A binder to this site on YgiN, a putative quinol monooxygenase from Gammaproteobacteria, had to meet two kinds of surface at once. Helices presented a mixture of charged, polar and nonpolar side chains, while the neighbouring strands offered mostly hydrocarbon. All structures and outcomes described here were computed from a structural model, and are plausible but untested predictions.

Target sequence: MLWVIATITTAPGHDKDVLNALLDIAPTVRQEAGCQLYQPSQDHPEGPTAYAPPRPDTVTVIEAWDSRQALDDHMATPHMTRFSEATSEWVTHAEIRLIDPVDA

Starting nanobody sequence: QVQLVESGGGMVQPGGSLRLSCAASGFTFRFRPMSWVRRAPGKGPEWVSYINGIFNFPLYADSVKGRFTISRDNAKNTLYLQMNSLKPEDTALYYCARGFALKGEADYWGQGTQVTVSS

Structure prediction before any mutation:
């Protein structure tokens, strides 16, 4: 099981546009081989104000994939290419963190 | 107008290295998906590598995995291909393309830069 946190920062006010584009493809992504979770998300508005306030213009995708190969295949799909092209003008920064779960 | 101009090709011995560059102009380069494609003598085009626009997530053809590295510098509007451990089979004209060439979604291509690997 490979966990993924993708964080997308947008031009002011365009987080909604990117979120909508993610919601449009999410049913298709969830049907891909090896997809266990694909959840477009945003920061909760009532975060701790001293250390981690909600981030403006930020969208998060919380994902789980059966393997690194499943994630690689996902990134090669036509709907992901179209998503990247459609949102490129709105995105100012993006990062992806691959996370291995650690058992107690 | 969209332009992609490759450079950095040349002659190198087997086991050597080259770094290809692709200078992009005429469009917003930042976060645009990009590919490298090569054409060996007497063969059709072969997809080599792709970099996802938003996450800079690289993909490679099996024949080059572990030897080639795709990267980009959005401030310089430049795509790169670092080629290490070169083999005679890597001899080809190397093209930069906008989009994902393996999936037929590339819309603009450069003129290519020649890479020759021989003793």

Residues are numbered sequentially along each chain, without an antibody numbering scheme. At the start, the binder's CDR2 loop laid Ile54, Phe55, Phe57 and Leu59 across the helices and strands. CDR1 met the target between Ser84 and Thr92, and CDR3 rested against target Ala76. Each mutant was made from the running best and compared with it.

## L59E

The CDR2 substitution L59E was predicted to weaken binding greatly. Leucine had rested against target Asp72 and Ala76, whereas the mutant could not be placed reliably on the target. Glutamate probably both spoiled a nonpolar contact and brought a repelling negative charge close to Asp72.

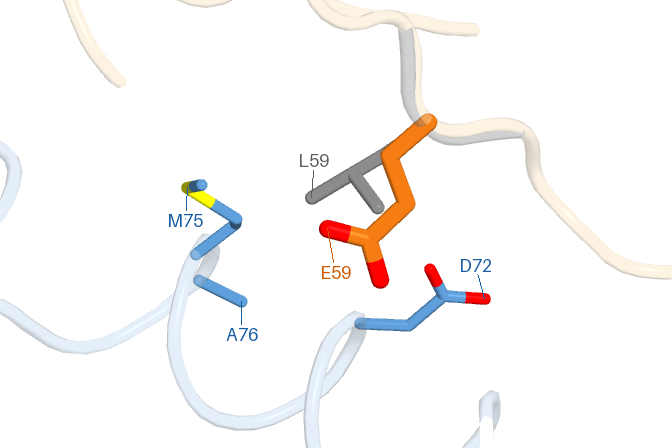
L59E laid onto the earlier design's pose, with the old side chain gray, the new one orange, and target Asp72, Met75 and Ala76 blue. Each close-up shows one of several predicted models, with close polar atoms joined by dashes; the description keeps to bonds found in a majority of the models.

## I54L

Predicted affinity was essentially unchanged by I54L in CDR2. Isoleucine had touched target Phe83, Ser84 and Val91. Leucine kept Phe83 and Val91, reached Ile8 and Ala94 on the strands, and hydrogen-bonded to Ser84 through its backbone. This largely nonpolar patch appeared to accept either isomer, and the starting design remained the running best.

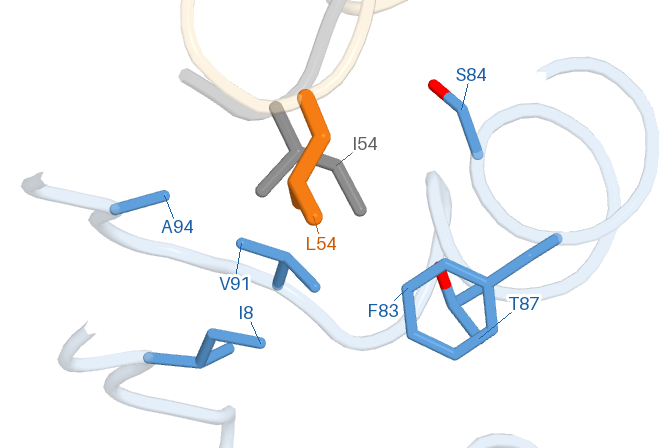
I54L among target Ile8, Phe83, Ser84, Val91 and Ala94.

## K103F

With K103F in CDR3, predicted affinity was much lower. Lysine had lain against target Ala76, and no dependable binding arrangement emerged with phenylalanine. A rigid aromatic ring may have been too bulky for this spot, although there were no new contacts to confirm that.

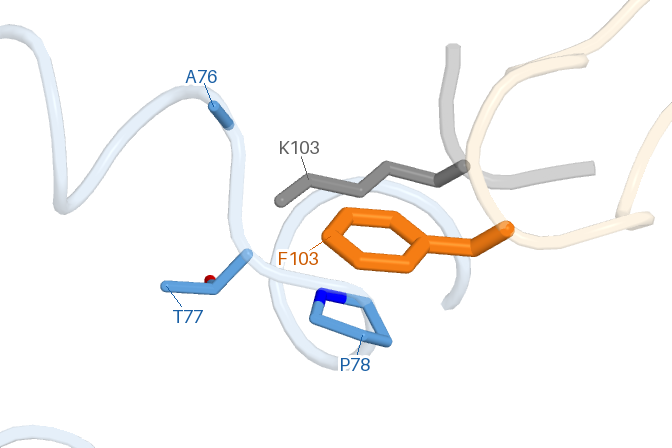
K103F beside target Ala76, Thr77 and Pro78.

## F100N

F100N, also in CDR3, was predicted to strengthen binding. Phenylalanine had simply leaned on target Ala76, whereas asparagine formed a hydrogen bond to that residue's backbone. Even a nonpolar residue has polar main-chain groups, and a small amide seemed to suit them better than a ring did. This mutant became the running best.

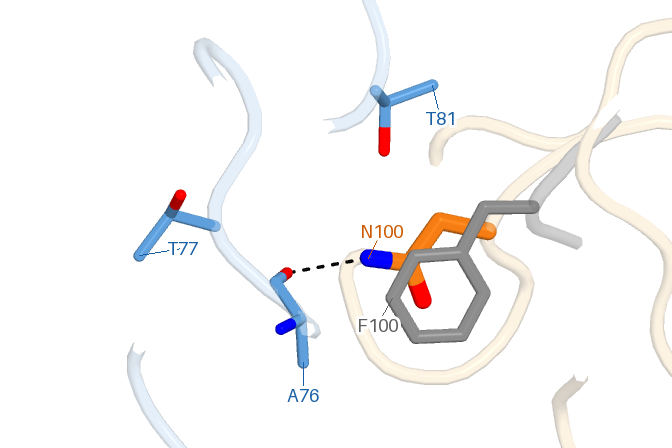
F100N near target Ala76, Thr77 and Thr81.

## F57Y

Predicted affinity was higher with F57Y in CDR2, and the substitution was carried forward. Tyrosine preserved the ring's contacts with target Leu71, Asp72, Met75 and Ile96, and added hydrogen bonds to Arg68 and Asp72. The likely advantage was that its hydroxyl engaged the charged rim of the patch while the ring still covered the nonpolar floor.

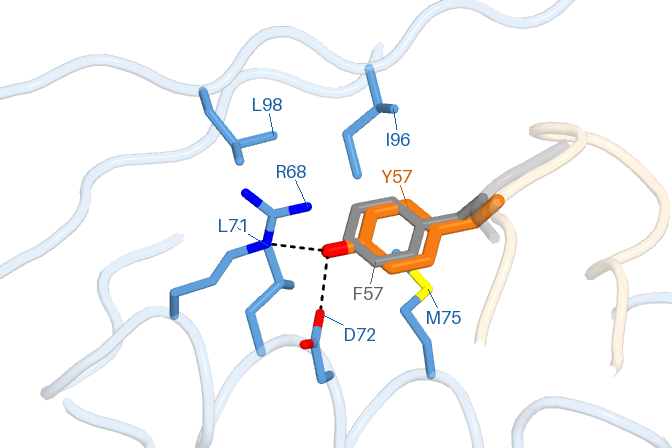
F57Y with target Arg68, Leu71, Asp72, Met75 and Ile96.

## R32N

In CDR1, R32N lowered predicted affinity. Arginine had only grazed target Glu85, and asparagine made similarly faint contact with Glu85 and Ser88. Next door, binder Pro33 lost its contact with target Thr81. Because opposite charges attract without close packing, arginine may have contributed more than its light touch on Glu85 suggested.

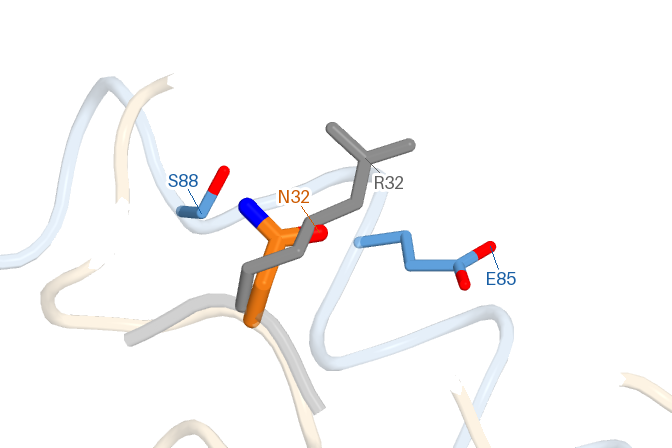
R32N alongside target Glu85 and Ser88.

## Y57N

Y57N was predicted to weaken binding severely. The CDR2 tyrosine had hydrogen-bonded to target Arg68 and Asp72 while covering Leu71, Met75 and Ile96, and the asparagine mutant found no convincing fit. Although an amide can form hydrogen bonds, this one was probably too short to reach the same partners and too small to replace the ring.

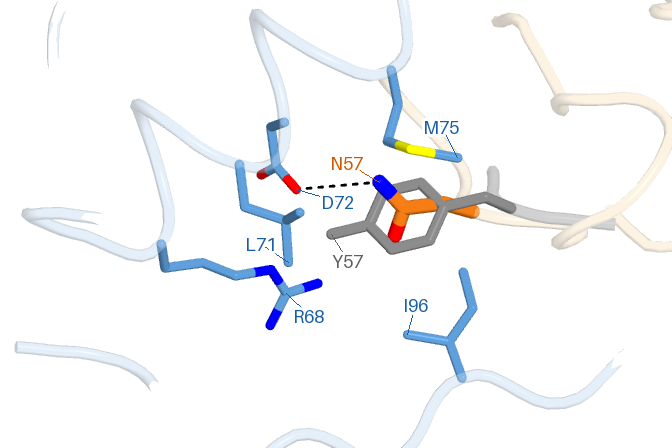
Y57N amid target Arg68, Leu71, Asp72, Met75 and Ile96.

## F31H

The CDR1 mutant F31H had higher predicted affinity and became the running best. Phenylalanine had contacted target Val91 and Thr92. Histidine instead lay against Ser88 and hydrogen-bonded to the backbone of Val91, while the backbone of binder Arg30 gained a hydrogen bond to target Ser88. A ring bearing polar nitrogens appeared to be the closer match where the target's helix gave way to a loop.

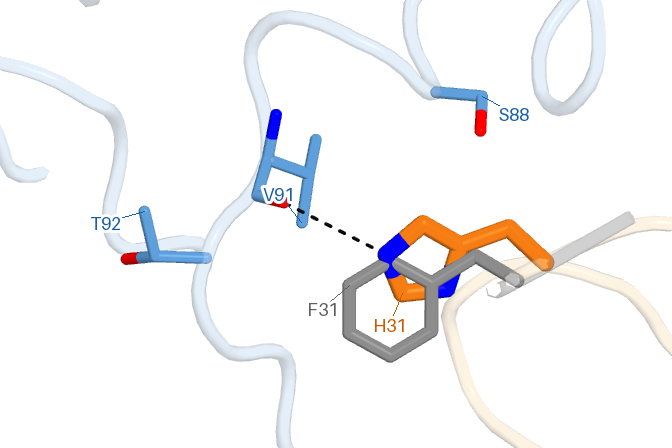
F31H next to target Ser88, Val91 and Thr92.

## K103I

K103I in CDR3 left predicted affinity about where it was. The side chain's contact moved from target Ala76 to Pro78. Binder Asn100 gained a hydrogen bond to target Thr81, while binder Glu105 lost contact with Pro78. These changes may have offset one another, and the positive charge seemed dispensable. The running best kept lysine.

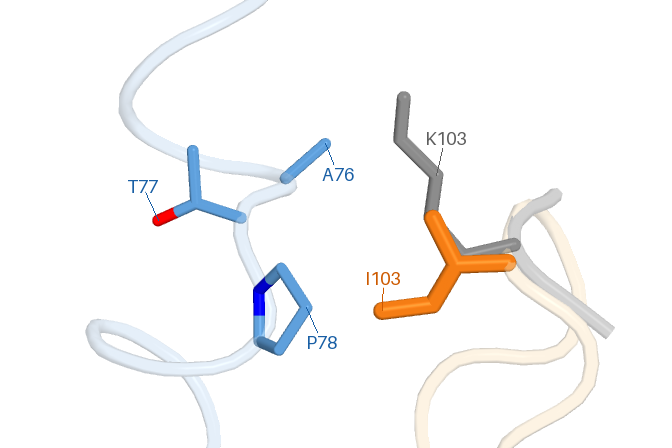
K103I near target Ala76, Thr77 and Pro78.

## N100T

Binding was predicted to weaken with N100T. The CDR3 asparagine had hydrogen-bonded to the backbone of target Ala76, but threonine made no lasting contact with the target. Polarity alone was apparently insufficient, perhaps because threonine holds its hydroxyl too near its own main chain to span the gap.

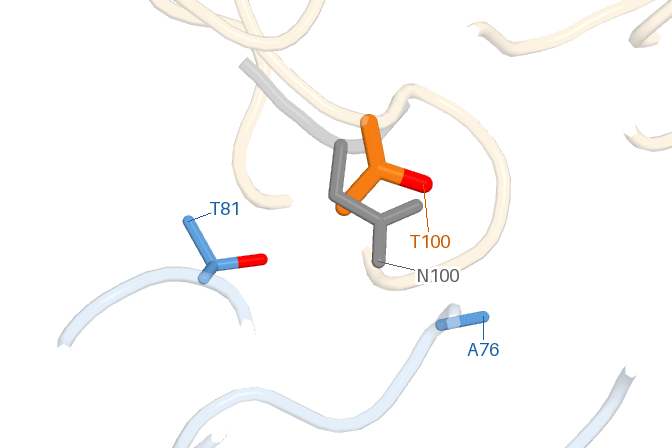
N100T with target Ala76 and Thr81.

## R32Y

R32Y in CDR1 gave a far lower predicted affinity. Tyrosine pressed against target Glu85, which arginine had only brushed. However, the backbone hydrogen bond from binder Arg30 to target Ser88 disappeared, as did the contact of binder Phe55 with target Glu95. Like asparagine, tyrosine removed a positive charge near Glu85, and its bulk may also have shifted the wider interface.

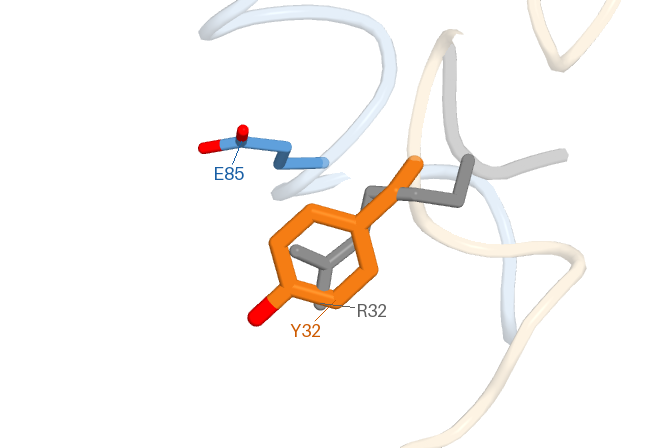
R32Y beside target Glu85.

## P33D

The next CDR1 substitution, P33D, was predicted to weaken binding. Proline had rested on target Thr81, and aspartate formed a hydrogen bond to it. Binder Tyr50 and Phe55 gained contacts with target Ala76 and Met75, respectively, while binder Ile54 lost target Phe83. These contacts did not readily explain the outcome. The cost may have lain in a looser loop or in a negative charge near target Glu85.

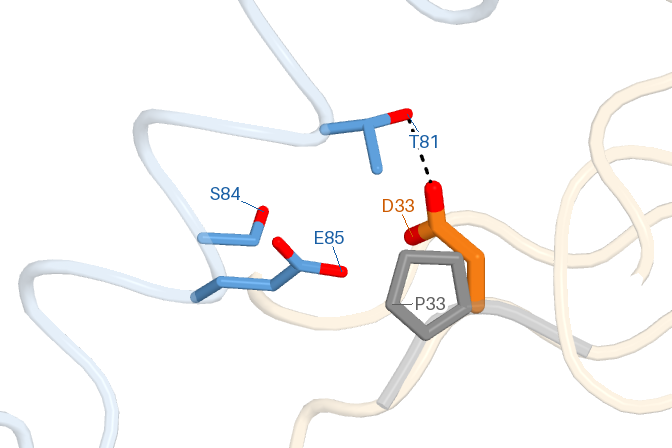
P33D close to target Thr81, Ser84 and Glu85.

## F55K

Predicted affinity fell sharply with F55K in CDR2. Phenylalanine had spanned the target's strands, touching Ala6, Ile8, Ala94, Glu95 and Ile96, whereas the lysine mutant yielded no trustworthy complex. Despite the nearby glutamate, this surface was mainly hydrocarbon, so losing the ring and burying a charge were both probably costly.

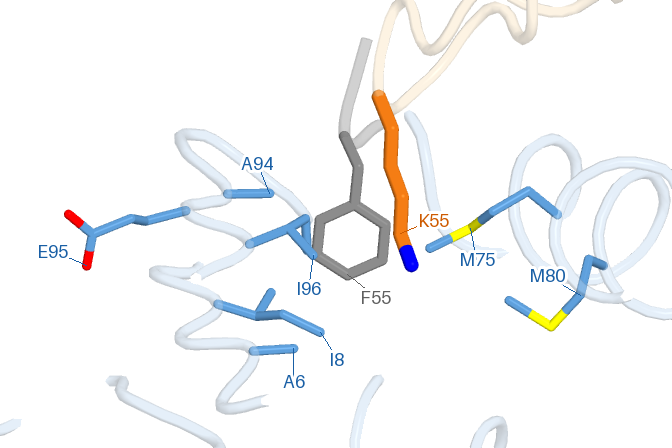
F55K among target Ala6, Ile8, Ala94, Glu95 and Ile96.

## G53N

G53N in CDR2 was predicted to strengthen binding and joined the running best. Glycine had scarcely reached target Ser84, whereas asparagine settled against it and hydrogen-bonded to its backbone. Binder His31, Pro33 and Asn52 gained contacts with target Glu89, Glu85 and Met75, respectively. In exchange, binder Arg30 lost its hydrogen bond to target Ser88, and binder Pro33 and Ile54 parted from target Thr81 and Phe83. The new hydrogen bond plausibly helped, though its share could not be separated from this rearrangement.

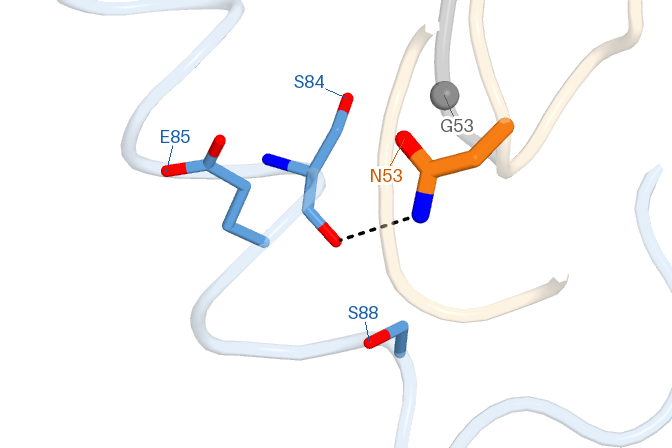
G53N alongside target Ser84, Glu85 and Ser88.

## K103Q

K103Q made no appreciable difference to predicted affinity. The CDR3 lysine had by now been touching both Ala76 and Pro78 of the target. Glutamine kept Pro78 and hydrogen-bonded to the backbone of Ala76, while binder Tyr57 lost its packing against target Asp72. The added bond may only have repaid the lost contacts and displaced water. Lysine was retained.

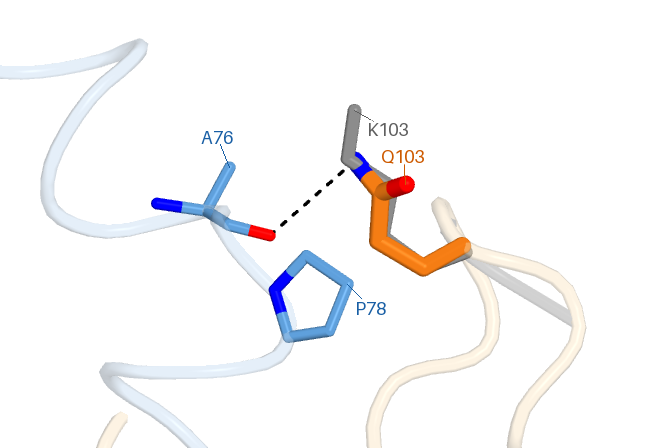
K103Q next to target Ala76 and Pro78.

## N100A

Predicted affinity was lower for N100A. In the running best, this CDR3 asparagine had hydrogen-bonded to target Thr81 and to the backbone of Ala76. Alanine only skimmed both, and binder Tyr50 also lost its hydrogen bond to Thr81. Together with phenylalanine and threonine, this suggested that the position needed both the reach and the polarity of the amide.

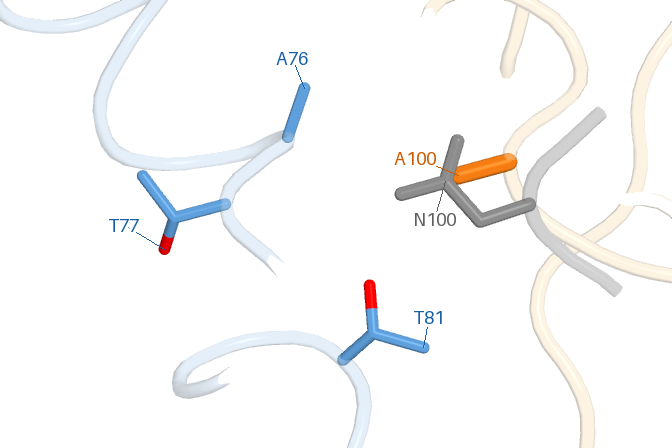
N100A near target Ala76, Thr77 and Thr81.

## The overall best design

The best design carried F31H+G53N+F57Y+F100N. Its interface was modelled with confidence, and its predicted affinity was much higher than that of the start.

Final sequence: QVQLVESGGGMVQPGGSLRLSCAASGFTFRHRPMSWVRRAPGKGPEWVSYINNIFNYPLYADSVKGRFTISRDNAKNTLYLQMNSLKPEDTALYYCARGNALKGEADYWGQGTQVTVSS

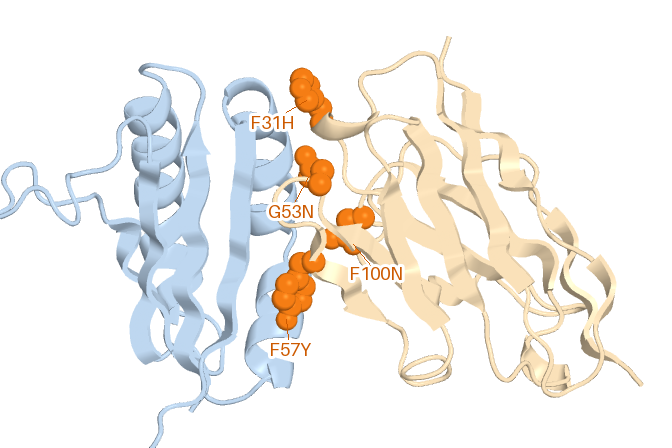
The whole final complex, with the target pale blue, the binder pale orange, and the side chains that differ from the start as orange spheres.

## What the target wanted from a binder

The predictions favored a nonpolar core in CDR2. Binder Phe55 covered the target's strands, Leu59 met the helix at target Asp72 and Ala76, and either isoleucine or leucine served at position 54. Position 57 did best with tyrosine, which combined ring packing with hydrogen bonds to target Arg68 and Asp72.

Around this core, they favored polar side chains able to reach the target's backbone: asparagine at binder position 53 for Ser84, and at 100 for Ala76. Histidine was preferred at binder position 31, where it lay against target Ser88 and Glu89 in the final model, although its earlier backbone hydrogen bond was no longer evident. Arginine was preferred at 32, where it ultimately formed a salt bridge with target Glu85. Binder position 103 accepted lysine, isoleucine or glutamine about equally.

On the binder, the predictions argued against acidic residues at 33 and 59 near the target's own carboxylates, lysine in place of Phe55, and phenylalanine at 103. They also disfavored giving up the charge at 32, the ring at 57 or the amide at 100.